# Antibody Fv designs against a Salibacter KTSC domain-containing protein

Target, a KTSC domain-containing protein from Salibacter: MRIIKTIPNENFTVTIFDMNEKYVVKLEGGSIEQSYKVSKDGFSGVEELEEMLDDEFYDNAIKEHIALHDNLKKSYGRLKKKSST

Starting Fv, numbered sequentially along each chain: VH: EVQLVESGAEVKKPGASVKVSCKASGYTSTYYYIHWVRQAPGQRLEWMGWILADDGETKYSQKFQDRVTITRDTSASTAYMELSSLRSEDTAIYYCARGIPYFSSGYFPYTPLLISYWGQGTLVTVSS VL: QSALTQPASVSGSPGQSITISCTGTSSDVGDFYYVSWFQQHPGKAPKLMLYDVSKRASGVSSRFSGSKSGNTASLTISGLQAEDEADYYCSSDASGGKYVFGGGTKLTVL

Co-folded model of the target and the binder:
């Protein structure tokens, strides 16, 4: 898996990878990573993939990342509550 | 680049209301917060509340919750703060500021907001 | 809302290091990493310097550093310069998503 590009973003570290027959888009922030694997067959090249990663995509990715973080933290909180009780 | 431009200075009488606007530009996403923070002459910063541009959810400081209303117009990329029942001690500069979620490695159940960009401030003078 | 306590003023000479404290409670500083620091020059809006206790905002000099011990967060400025003369505010995104600011510290560079 080879890095093609890093995309500037205020909320995430955004990296596009070349992985055999797929592109992989990774969004990293805090304890959570989102990874989107898409077939190269659906794109004329990486530039068309970047066009798909629009403002609405990133807004939704923020919402999903918050939810994933909350799930992890709530689960940790339940674990520590058992220990203290 | 993100810019926040506030409406012009206002002079009001006690008992009146004021509505300050904050127009965001250079950022096309709607998943951001607009905070309102005031500063009386020579005084500390006071947080008043925020609005999420995406869905209009608000949160208010307990000090201001009975007198402040924060709204937004998504199509204009503009947030508004209205403060009612003005008193002379409400004389201050009113700032808007953009908050965005950031993903701390802390273990608490909510995501904090990063305040990074500020408007130029709006002077509101309340005098009889 | 809990207030964050800062010293009213701090002074130093060019080239020195200074530290500004920000003391709260376990519920706003001690248990969280959501402390930010802002610089404000006269007549200007605040500028973000540090967030997440110790992370520098984009374009902020490495002369600015932050730390936390117990219920106290600290801003340290090394190699003091004339342009560092400003007011400095800490903030906490206290639990429940509500913000609180410190009272501010006036830094004088002699």
């Amino acid at each position: 898996m080879r890095i093609i590009k890093t995309i500037p973003n205020e909320n995430f570290t955004v990296t596009i990878f070349d992985m055999n027959e797929k592109y992989v888009v990774k969004l990293e922030g805090g304890s959570i990573e989102q990874s989107y694997k898409v077939s190269k067959d659906g794109f004329s090249g990486v530039e068309e993939l970047e066009e798909m990663l629009d403002d609405e995509f990133y807004d939704n990715a923020i919402k999903e990342h918050i939810a994933l973080h909350d799930n992890l933290k709530k689960s940790y909180g339940r674990l520590k509550k058992k220990s203290s009780t | 680049e993100v810019q926040l431009v506030e409406s012009g200075a206002e002079v009001k009488k006690p008992g009146a209301s004021v509505k300050v606007s904050c127009k965001a530009s250079g950022y096309t996403s709607t998943y951001y917060y607009i905070h309102w923070v005031r500063q009386a002459p020579g005084q500390r910063l006071e947080w008043m509340g925020w609005i999420l541009a995406d869905d209009g959810e608000t949160k208010y400081s307990q000090k201001f919750q009975d007198r402040v209303t924060i709204t937004r117009d998504t199509s204009a990329s503009t947030a508004y703060m209205e403060l009612s029942s003005l008193r002379s001690e409400d004389t201050a500069i009113y700032y808007c500021a953009r908050g965005i979620p950031y993903f701390s490695s802390g273990y608490f159940p909510y995501t904090p907001l990063l305040i990074s960009y500020w408007g130029q401030g709006t002077l509101v003078t309340v005098s009889s | 809302q809990s207030a964050l306590t800062q010293p009213a003023s701090v002074s130093g000479s060019p080239g020195q290091s200074i530290t500004i404290s920000c003391t709260g409670t376990s519920s706003d500083v001690g248990d969280f990493y959501y402390v930010s620091w802002f610089q404000q020059h006269p007549g200007k809006a605040p500028k973000l310097m540090l967030y997440d206790v110790s992370k520098r905002a984009s374009g902020v000099s490495s002369r600015f550093s932050g730390s936390k011990s117990g219920n106290t967060a600290s801003l340290t400025i090394s190699g003091l310069q004339a342009e560092d003369e400003a007011d400095y505010y800490c903030s906490s995104d206290a639990s429940g998503g509500k913000y609180v600011f410190g009272g501010g510290t006036k830094l004088t560079v002699l």

All structures and binding outcomes here are computed predictions, not measurements.

## Design 1

Heavy-chain I100Y + F103W ranks worse than its parent, the starting Fv. In the parent, Ile100 rests against target Glu10. Phe103 nestles among target Asn11, Phe12, Gly29, His65, Ile66 and His69, with a backbone hydrogen bond to Gly30. The larger rings may not fit, but the mutant cannot be placed reliably.

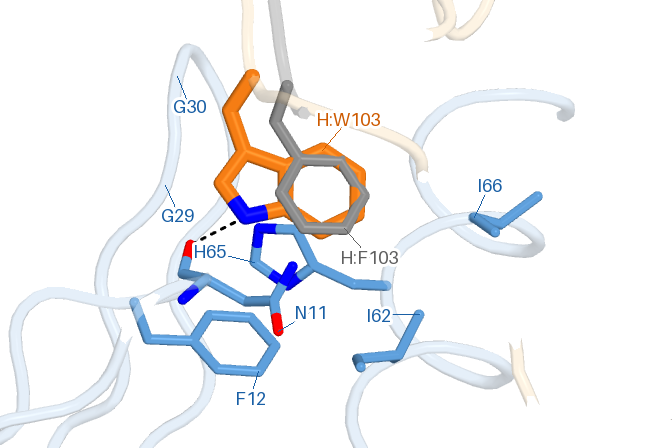
Heavy-chain F103W near target Asn11, Phe12, His65 and Ile66, with the old side chain gray, the new one orange and target residues blue. In every panel, a dashed line is a polar contact in that particular model; the discussion ignores those that don't recur across predictions.

## Design 2

Heavy-chain I100G + F108D is predicted to weaken binding sharply. Glycine removes the side chain that meets target Glu10, and aspartate puts a charge where Phe108 grazes target Lys73. Losing hydrophobic bulk could unsettle CDR-H3, though the mutant's position is too uncertain to tell.

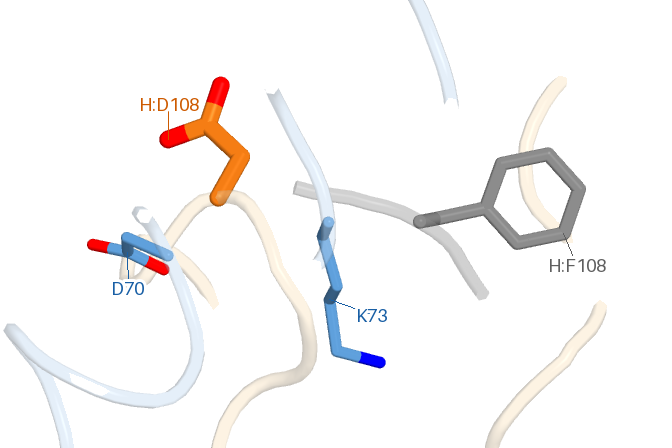
Heavy-chain F108D near target Asp70 and Lys73, with the variant overlaid on the parent's pose.

## Design 3

With heavy-chain P109L + Y110E + T111I, the modelled interaction gets stronger. The old residues make glancing contact at most. Now Leu109 lies against target Tyr76, Glu110 forms a salt bridge with target Lys73, and Ile111 covers target Ile66 and His69. The Phe108 backbone also hydrogen-bonds to that histidine. Nonpolar cover and a complementary charge plausibly suit this helix face, and the design becomes the parent.

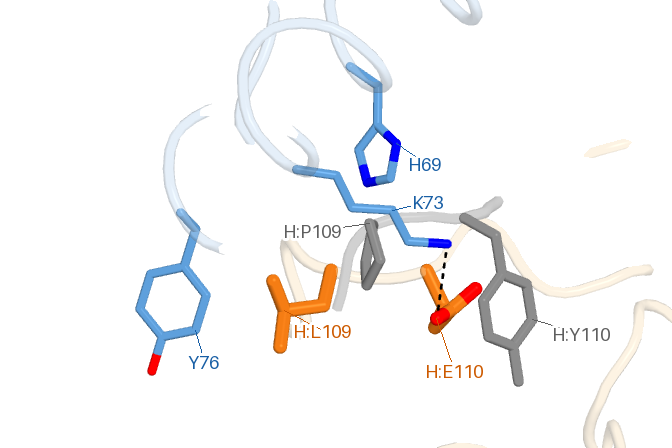
Heavy-chain P109L + Y110E near target His69, Lys73 and Tyr76, with the old binder overlaid on the new pose.

## Design 4

Heavy-chain S29E + Y31T scores far below the parent. Ser29 hydrogen-bonds to target Asp59, whereas Glu29 merely lies against it, bringing like charges together. Thr31 retains the tyrosine's contacts with target Ile62 and Lys63 but falls short of Ile66. Either change could outweigh the new hydrogen bond from Thr30 to target Lys63.

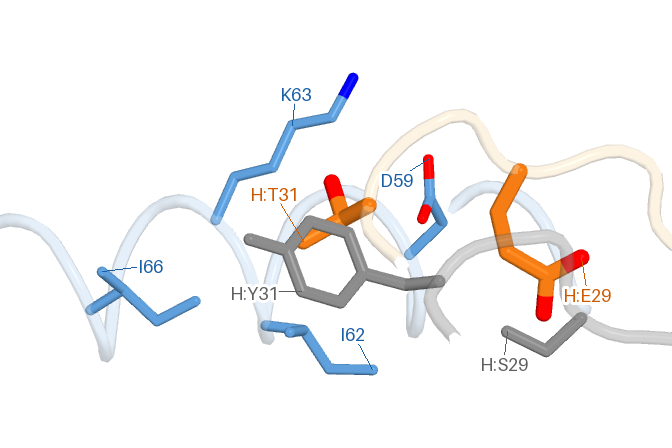
Heavy-chain S29E + Y31T beside target Asp59, Ile62, Lys63 and Ile66.

## Design 5

Heavy-chain L109T + light-chain Y34F is superior by the score. Position 109 trades its contact with target Tyr76 for a backbone hydrogen bond to target His69, replacing the one from Phe108. Heavy-chain Tyr107 settles against target Leu72 and Tyr76, so the loop may be better seated. Light-chain position 34 has no lasting target contact with either ring, and its contribution is unknown. Both mutations carry forward.

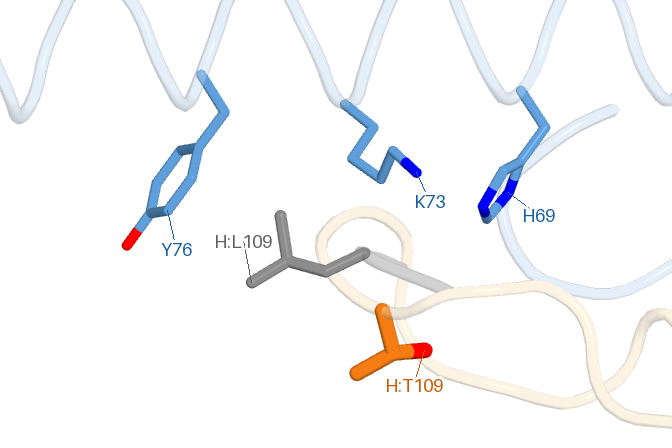
Heavy-chain L109T near target His69, Lys73 and Tyr76.

## Design 6

Heavy-chain T109P + I111T, which restores two starting residues, ranks much worse. Proline has no backbone NH to donate, and the hydrogen bond to target His69 disappears. The smaller, polar Thr111 loses target Ile66 and only brushes His69, while Tyr107 leaves target Tyr76. The pair seems to undo much of the loop's fit against the helix.

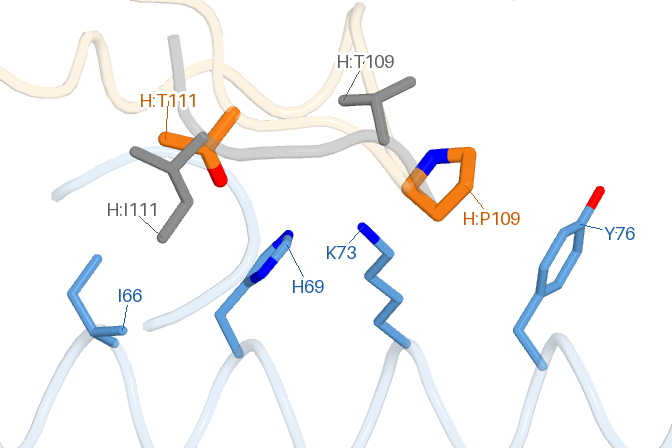
Heavy-chain T109P + I111T beside target Ile66, His69, Lys73 and Tyr76.

## Design 7

Heavy-chain I100T + I111Y is predicted to weaken binding greatly. Thr100 only skims target Glu10 and Asn11, and Tyr111 keeps target His69 but loses Ile66. Thr30 gives up a hydrogen bond to target Asp59, and Tyr107 lifts off target Leu72 and Tyr76. New backbone hydrogen bonds to target Asn11 and Ser31, and contact between Thr109 and target Leu72, apparently cannot compensate.

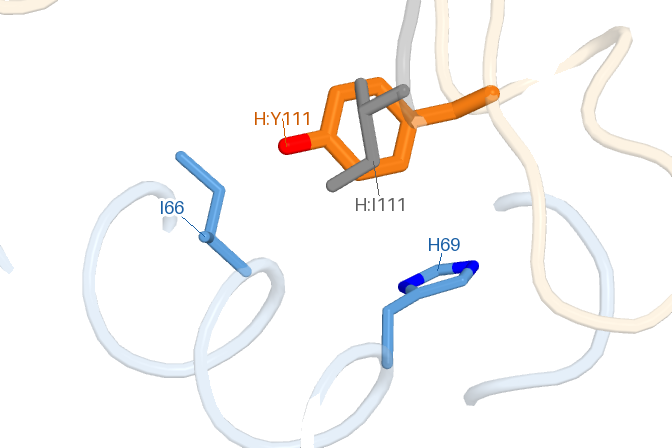
Heavy-chain I111Y beside target Ile66 and His69.

## Design 8

The modelled interaction gets much weaker with heavy-chain F103G + E110A + Y117L. These mutations remove the ring nestled by target Phe12, the charge paired with target Lys73, and a tyrosine that grazes target Glu10. Phe103 is a likely culprit given its broad contact, but no dependable mutant structure is available to confirm this.

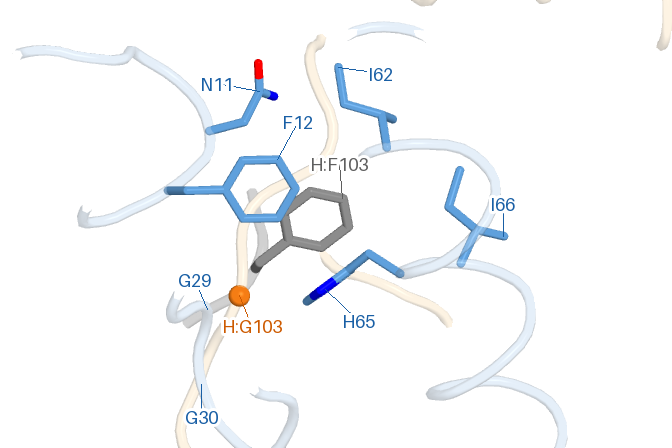
Heavy-chain F103G near target Asn11, Phe12, Gly29, His65 and Ile66.

## Design 9

Heavy-chain Y31S + G106L + I111V is markedly inferior by the score. Ser31 hydrogen-bonds to target Asp59 and keeps Ile62, but loses Lys63 and Ile66. Val111, one carbon shorter than isoleucine, also loses target Ile66, and Tyr107 leaves target Tyr76. Leu106 hardly meets target His69, just like the glycine. Stripping hydrophobic contact from Ile66 at two positions is a plausible cause.

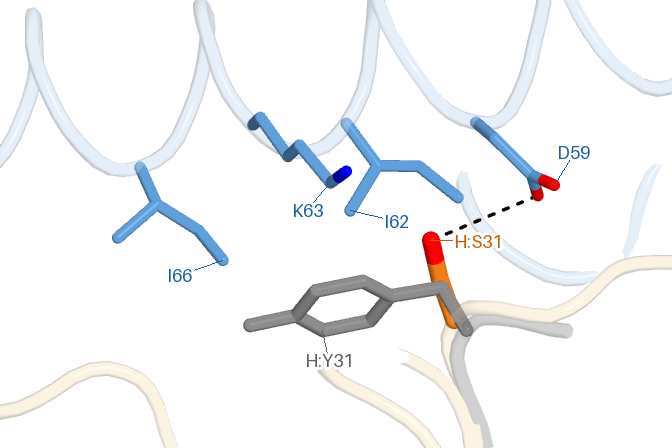
Heavy-chain Y31S beside target Asp59, Ile62, Lys63 and Ile66.

## Design 10

Heavy-chain E110Y + I111T scores far below the parent. Neutral Tyr110 cannot keep the salt bridge to target Lys73. Thr111 hydrogen-bonds to target His69 instead of covering it and Ile66. Thr109 loses its own bond to that histidine, and Tyr107 parts from target Leu72 and Tyr76. One new polar contact seems a poor exchange for these losses.

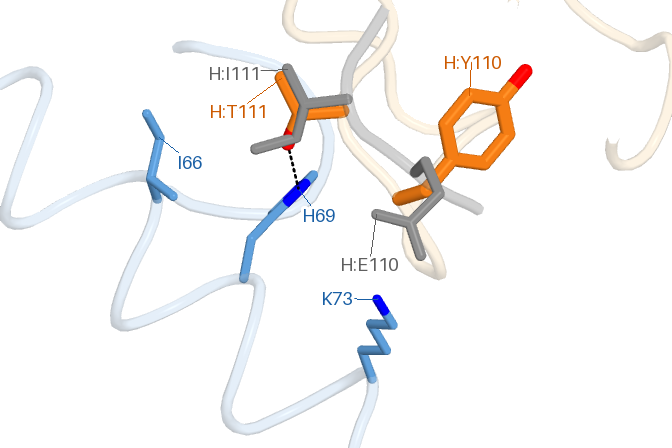
Heavy-chain E110Y + I111T beside target Ile66, His69 and Lys73.

## Design 11

Heavy-chain Y31Q + R98Y ranks much worse. Gln31 still meets target Ile62 and Lys63 but misses Ile66. Tyr98 lies against target Glu10 and hydrogen-bonds to it, yet lacks the positive charge behind the arginine's salt bridge. Either loss could account for the drop.

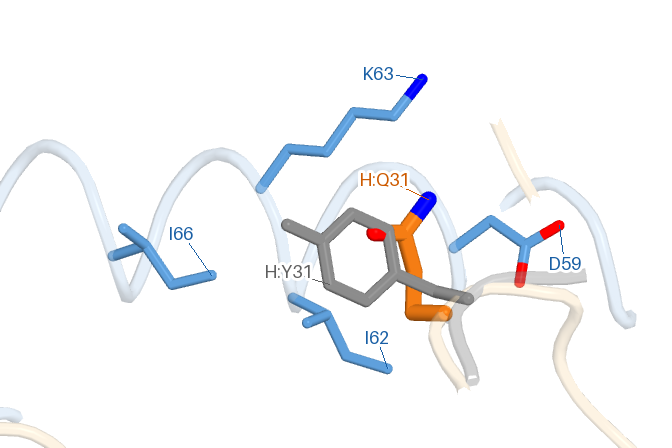
Heavy-chain Y31Q beside target Asp59, Ile62, Lys63 and Ile66.

## Design 12

Heavy-chain P101R + T109S + E110D scores about level with the parent, which is retained. Positions 101 and 109 keep their hydrogen bonds to target Asn11 and His69, probably because these use the backbone. The shorter Asp110 still pairs with target Lys73, and Tyr31 adds contact with target Asp59.

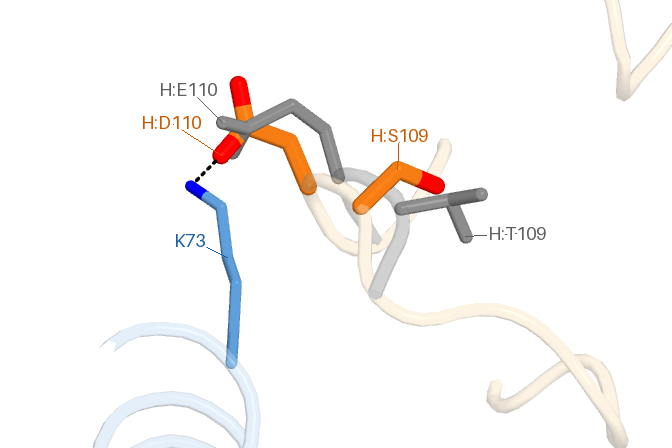
Heavy-chain T109S + E110D near target Lys73.

## Design 13

Heavy-chain S29Y + T30N + I111T is predicted to weaken binding. Tyr29 exchanges the serine's bond to target Asp59 for one to Asn9, and leans on target Asp55 and Tyr58. Asn30 keeps only the backbone bond to target Asp59. Thr111 again loses target Ile66, while Phe108 replaces Tyr107 against target Leu72. The losses at 30 and 111 may mask any benefit from the new ring.

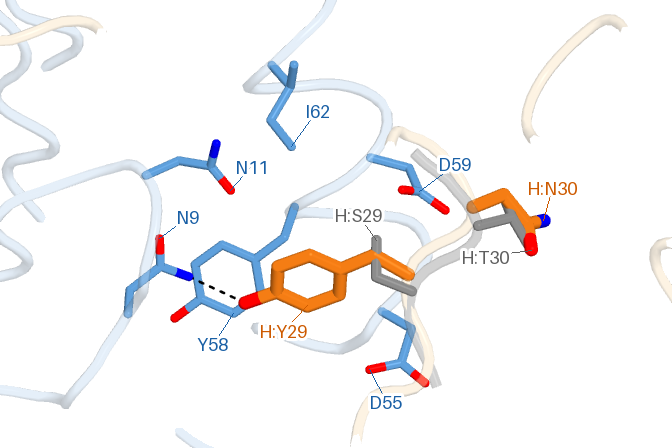
Heavy-chain S29Y + T30N near target Asn9, Asp55, Tyr58 and Asp59.

## Design 14

Heavy-chain P101I + E110D leaves predicted binding essentially unchanged, and the parent stays. Ile101 preserves the backbone bond to target Asn11 and adds contact with Ile66, with no net gain for the pair. Asp110 again bridges to target Lys73, suggesting that charge matters more than length here.

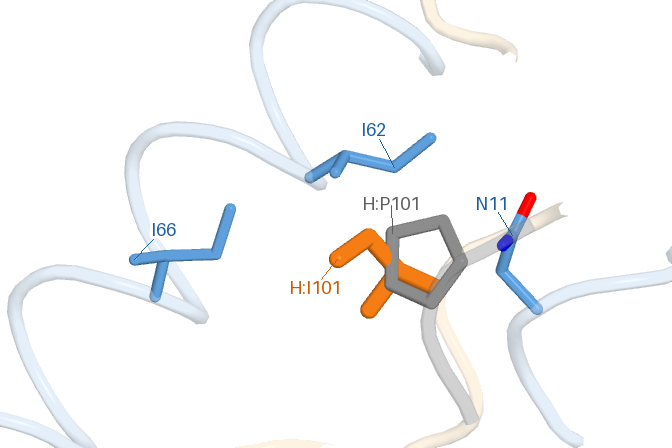
Heavy-chain P101I beside target Asn11, Ile62 and Ile66.

## Design 15

With heavy-chain Y31L + S104T, the modelled interaction gets far weaker. Leu31 touches target Asp59, Ile62 and Lys63 but not Ile66, and Thr30 loses both hydrogen bonds to target Asp59. Thr104, like the serine, has only faint contact around target Gly30. Ser105 gains contact with that glycine, and Phe108 bonds to target His69 and takes Leu72 from Tyr107. Hydrophobicity alone seems insufficient at position 31.

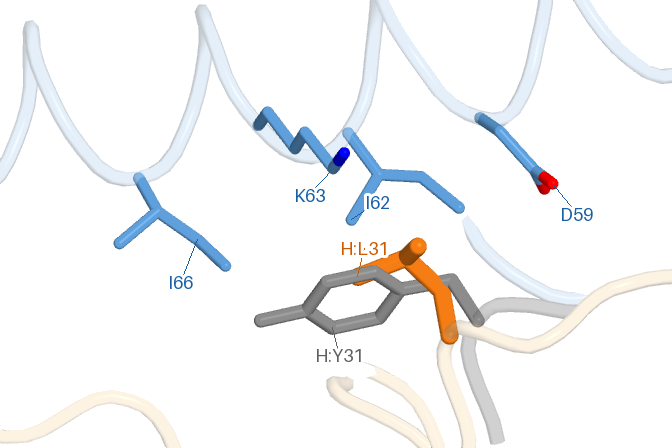
Heavy-chain Y31L beside target Asp59, Ile62, Lys63 and Ile66.

## Design 16

Heavy-chain T28W + P101W is far inferior by the score. Trp28 drops the threonine's hydrogen bond to target Asp55 and finds no stable contact, though Tyr27 moves against target Asp55 and Asp59. Trp101 keeps the backbone bond to target Asn11 and touches Ile66. Asp54 loses its salt bridge to target Lys63, and Tyr107 leaves target Leu72 and Tyr76. Such scattered losses suggest that the added bulk shifts the binder.

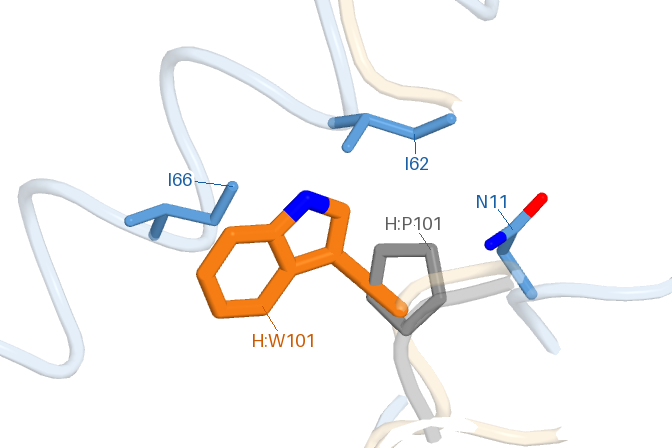
Heavy-chain P101W beside target Asn11, Ile62 and Ile66.

## Design 17

Heavy-chain G106S + S116T ranks about the same as the parent and is not carried forward. Position 106 still only brushes target His69, Thr116 gains a faint contact with target Glu10, and Tyr31 picks up target Asp59. Both mutations are small and peripheral, which probably explains their limited effect.

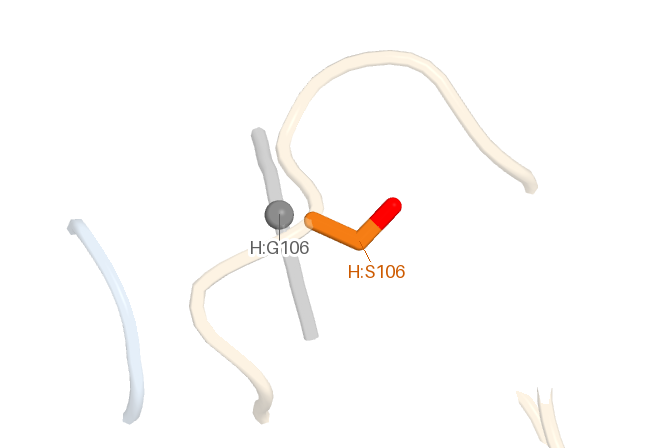
Heavy-chain G106S, with no target residue close enough to be drawn.

## Design 18

Heavy-chain S29G + D54Y is predicted to strengthen binding. Heavy-chain Gly29 gives up the serine's hydrogen bond to target Asp59. In CDR-H2, Tyr54 replaces the salt bridge to target Lys63 with a ring that lies against Asp59 and Lys63 and hydrogen-bonds to Asn60. Tyr31 also gains contact with target Asp59. Broader contact and one less negative charge near that aspartate may explain the gain, although neither mutation is tested alone. Both are kept.

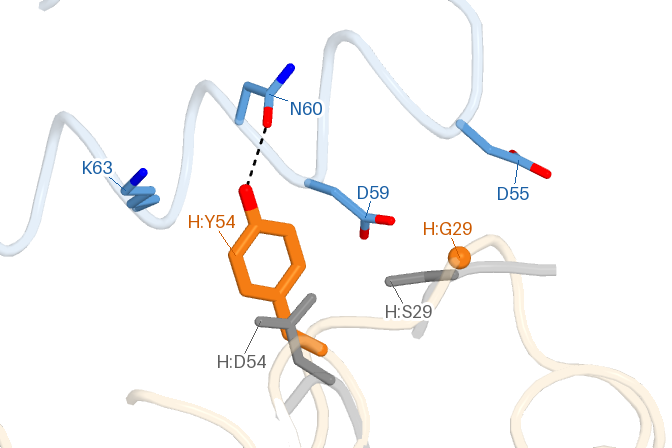
Heavy-chain S29G + D54Y beside target Asp55, Asp59, Asn60 and Lys63.

## The final design

Design 18 is the best overall and ranks far better than the starting Fv, with a confidently predicted interface. It carries heavy-chain S29G + D54Y + P109T + Y110E + T111I and light-chain Y34F.

Final sequence: VH: EVQLVESGAEVKKPGASVKVSCKASGYTGTYYYIHWVRQAPGQRLEWMGWILAYDGETKYSQKFQDRVTITRDTSASTAYMELSSLRSEDTAIYYCARGIPYFSSGYFTEIPLLISYWGQGTLVTVSS VL: QSALTQPASVSGSPGQSITISCTGTSSDVGDFYFVSWFQQHPGKAPKLMLYDVSKRASGVSSRFSGSKSGNTASLTISGLQAEDEADYYCSSDASGGKYVFGGGTKLTVL

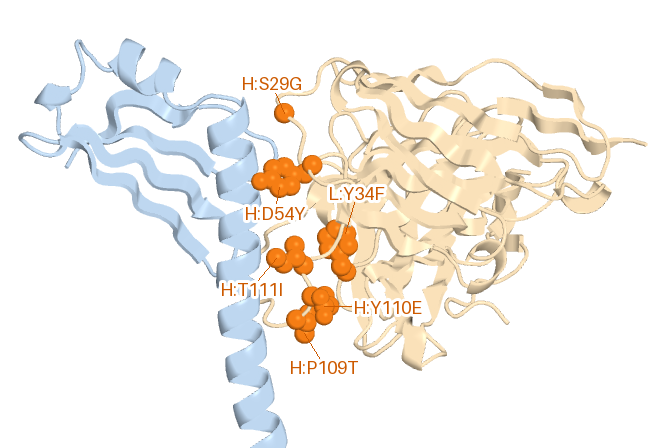
The final complex, with the target pale blue, the binder pale orange and side chains that differ from the start as orange spheres.

## What the predictions favor

The heavy chain carries the modelled interface, and the predictions favor hydrophobic cover around target Ile66 from Tyr31, Phe103 and Ile111. Every replacement of Tyr31 or Ile111 loses that contact and ranks worse, though always alongside other mutations. Designs that replace Phe103 or Ile100 also rank worse.

Opposite charges are favored on either side: Arg98 for target Glu10, and glutamate or aspartate at 110 for target Lys73. Around target Asp59, Asn60 and Lys63, the best design uses Thr30 for hydrogen bonds, the ring of Tyr54, and glycine at 29. An aromatic residue covers target Leu72 and Tyr76, a role that passes from Tyr107 to Phe108 in the final model.

Positions 101 and 109 bond through the backbone to target Asn11 and His69, and tolerate some variety: proline, arginine or isoleucine at 101, and threonine or serine at 109. The predictions argue against combinations that uncover target Ile66, remove the charges at 98 or 110, put an acid at 29, return proline to 109, or crowd the interface with tryptophans.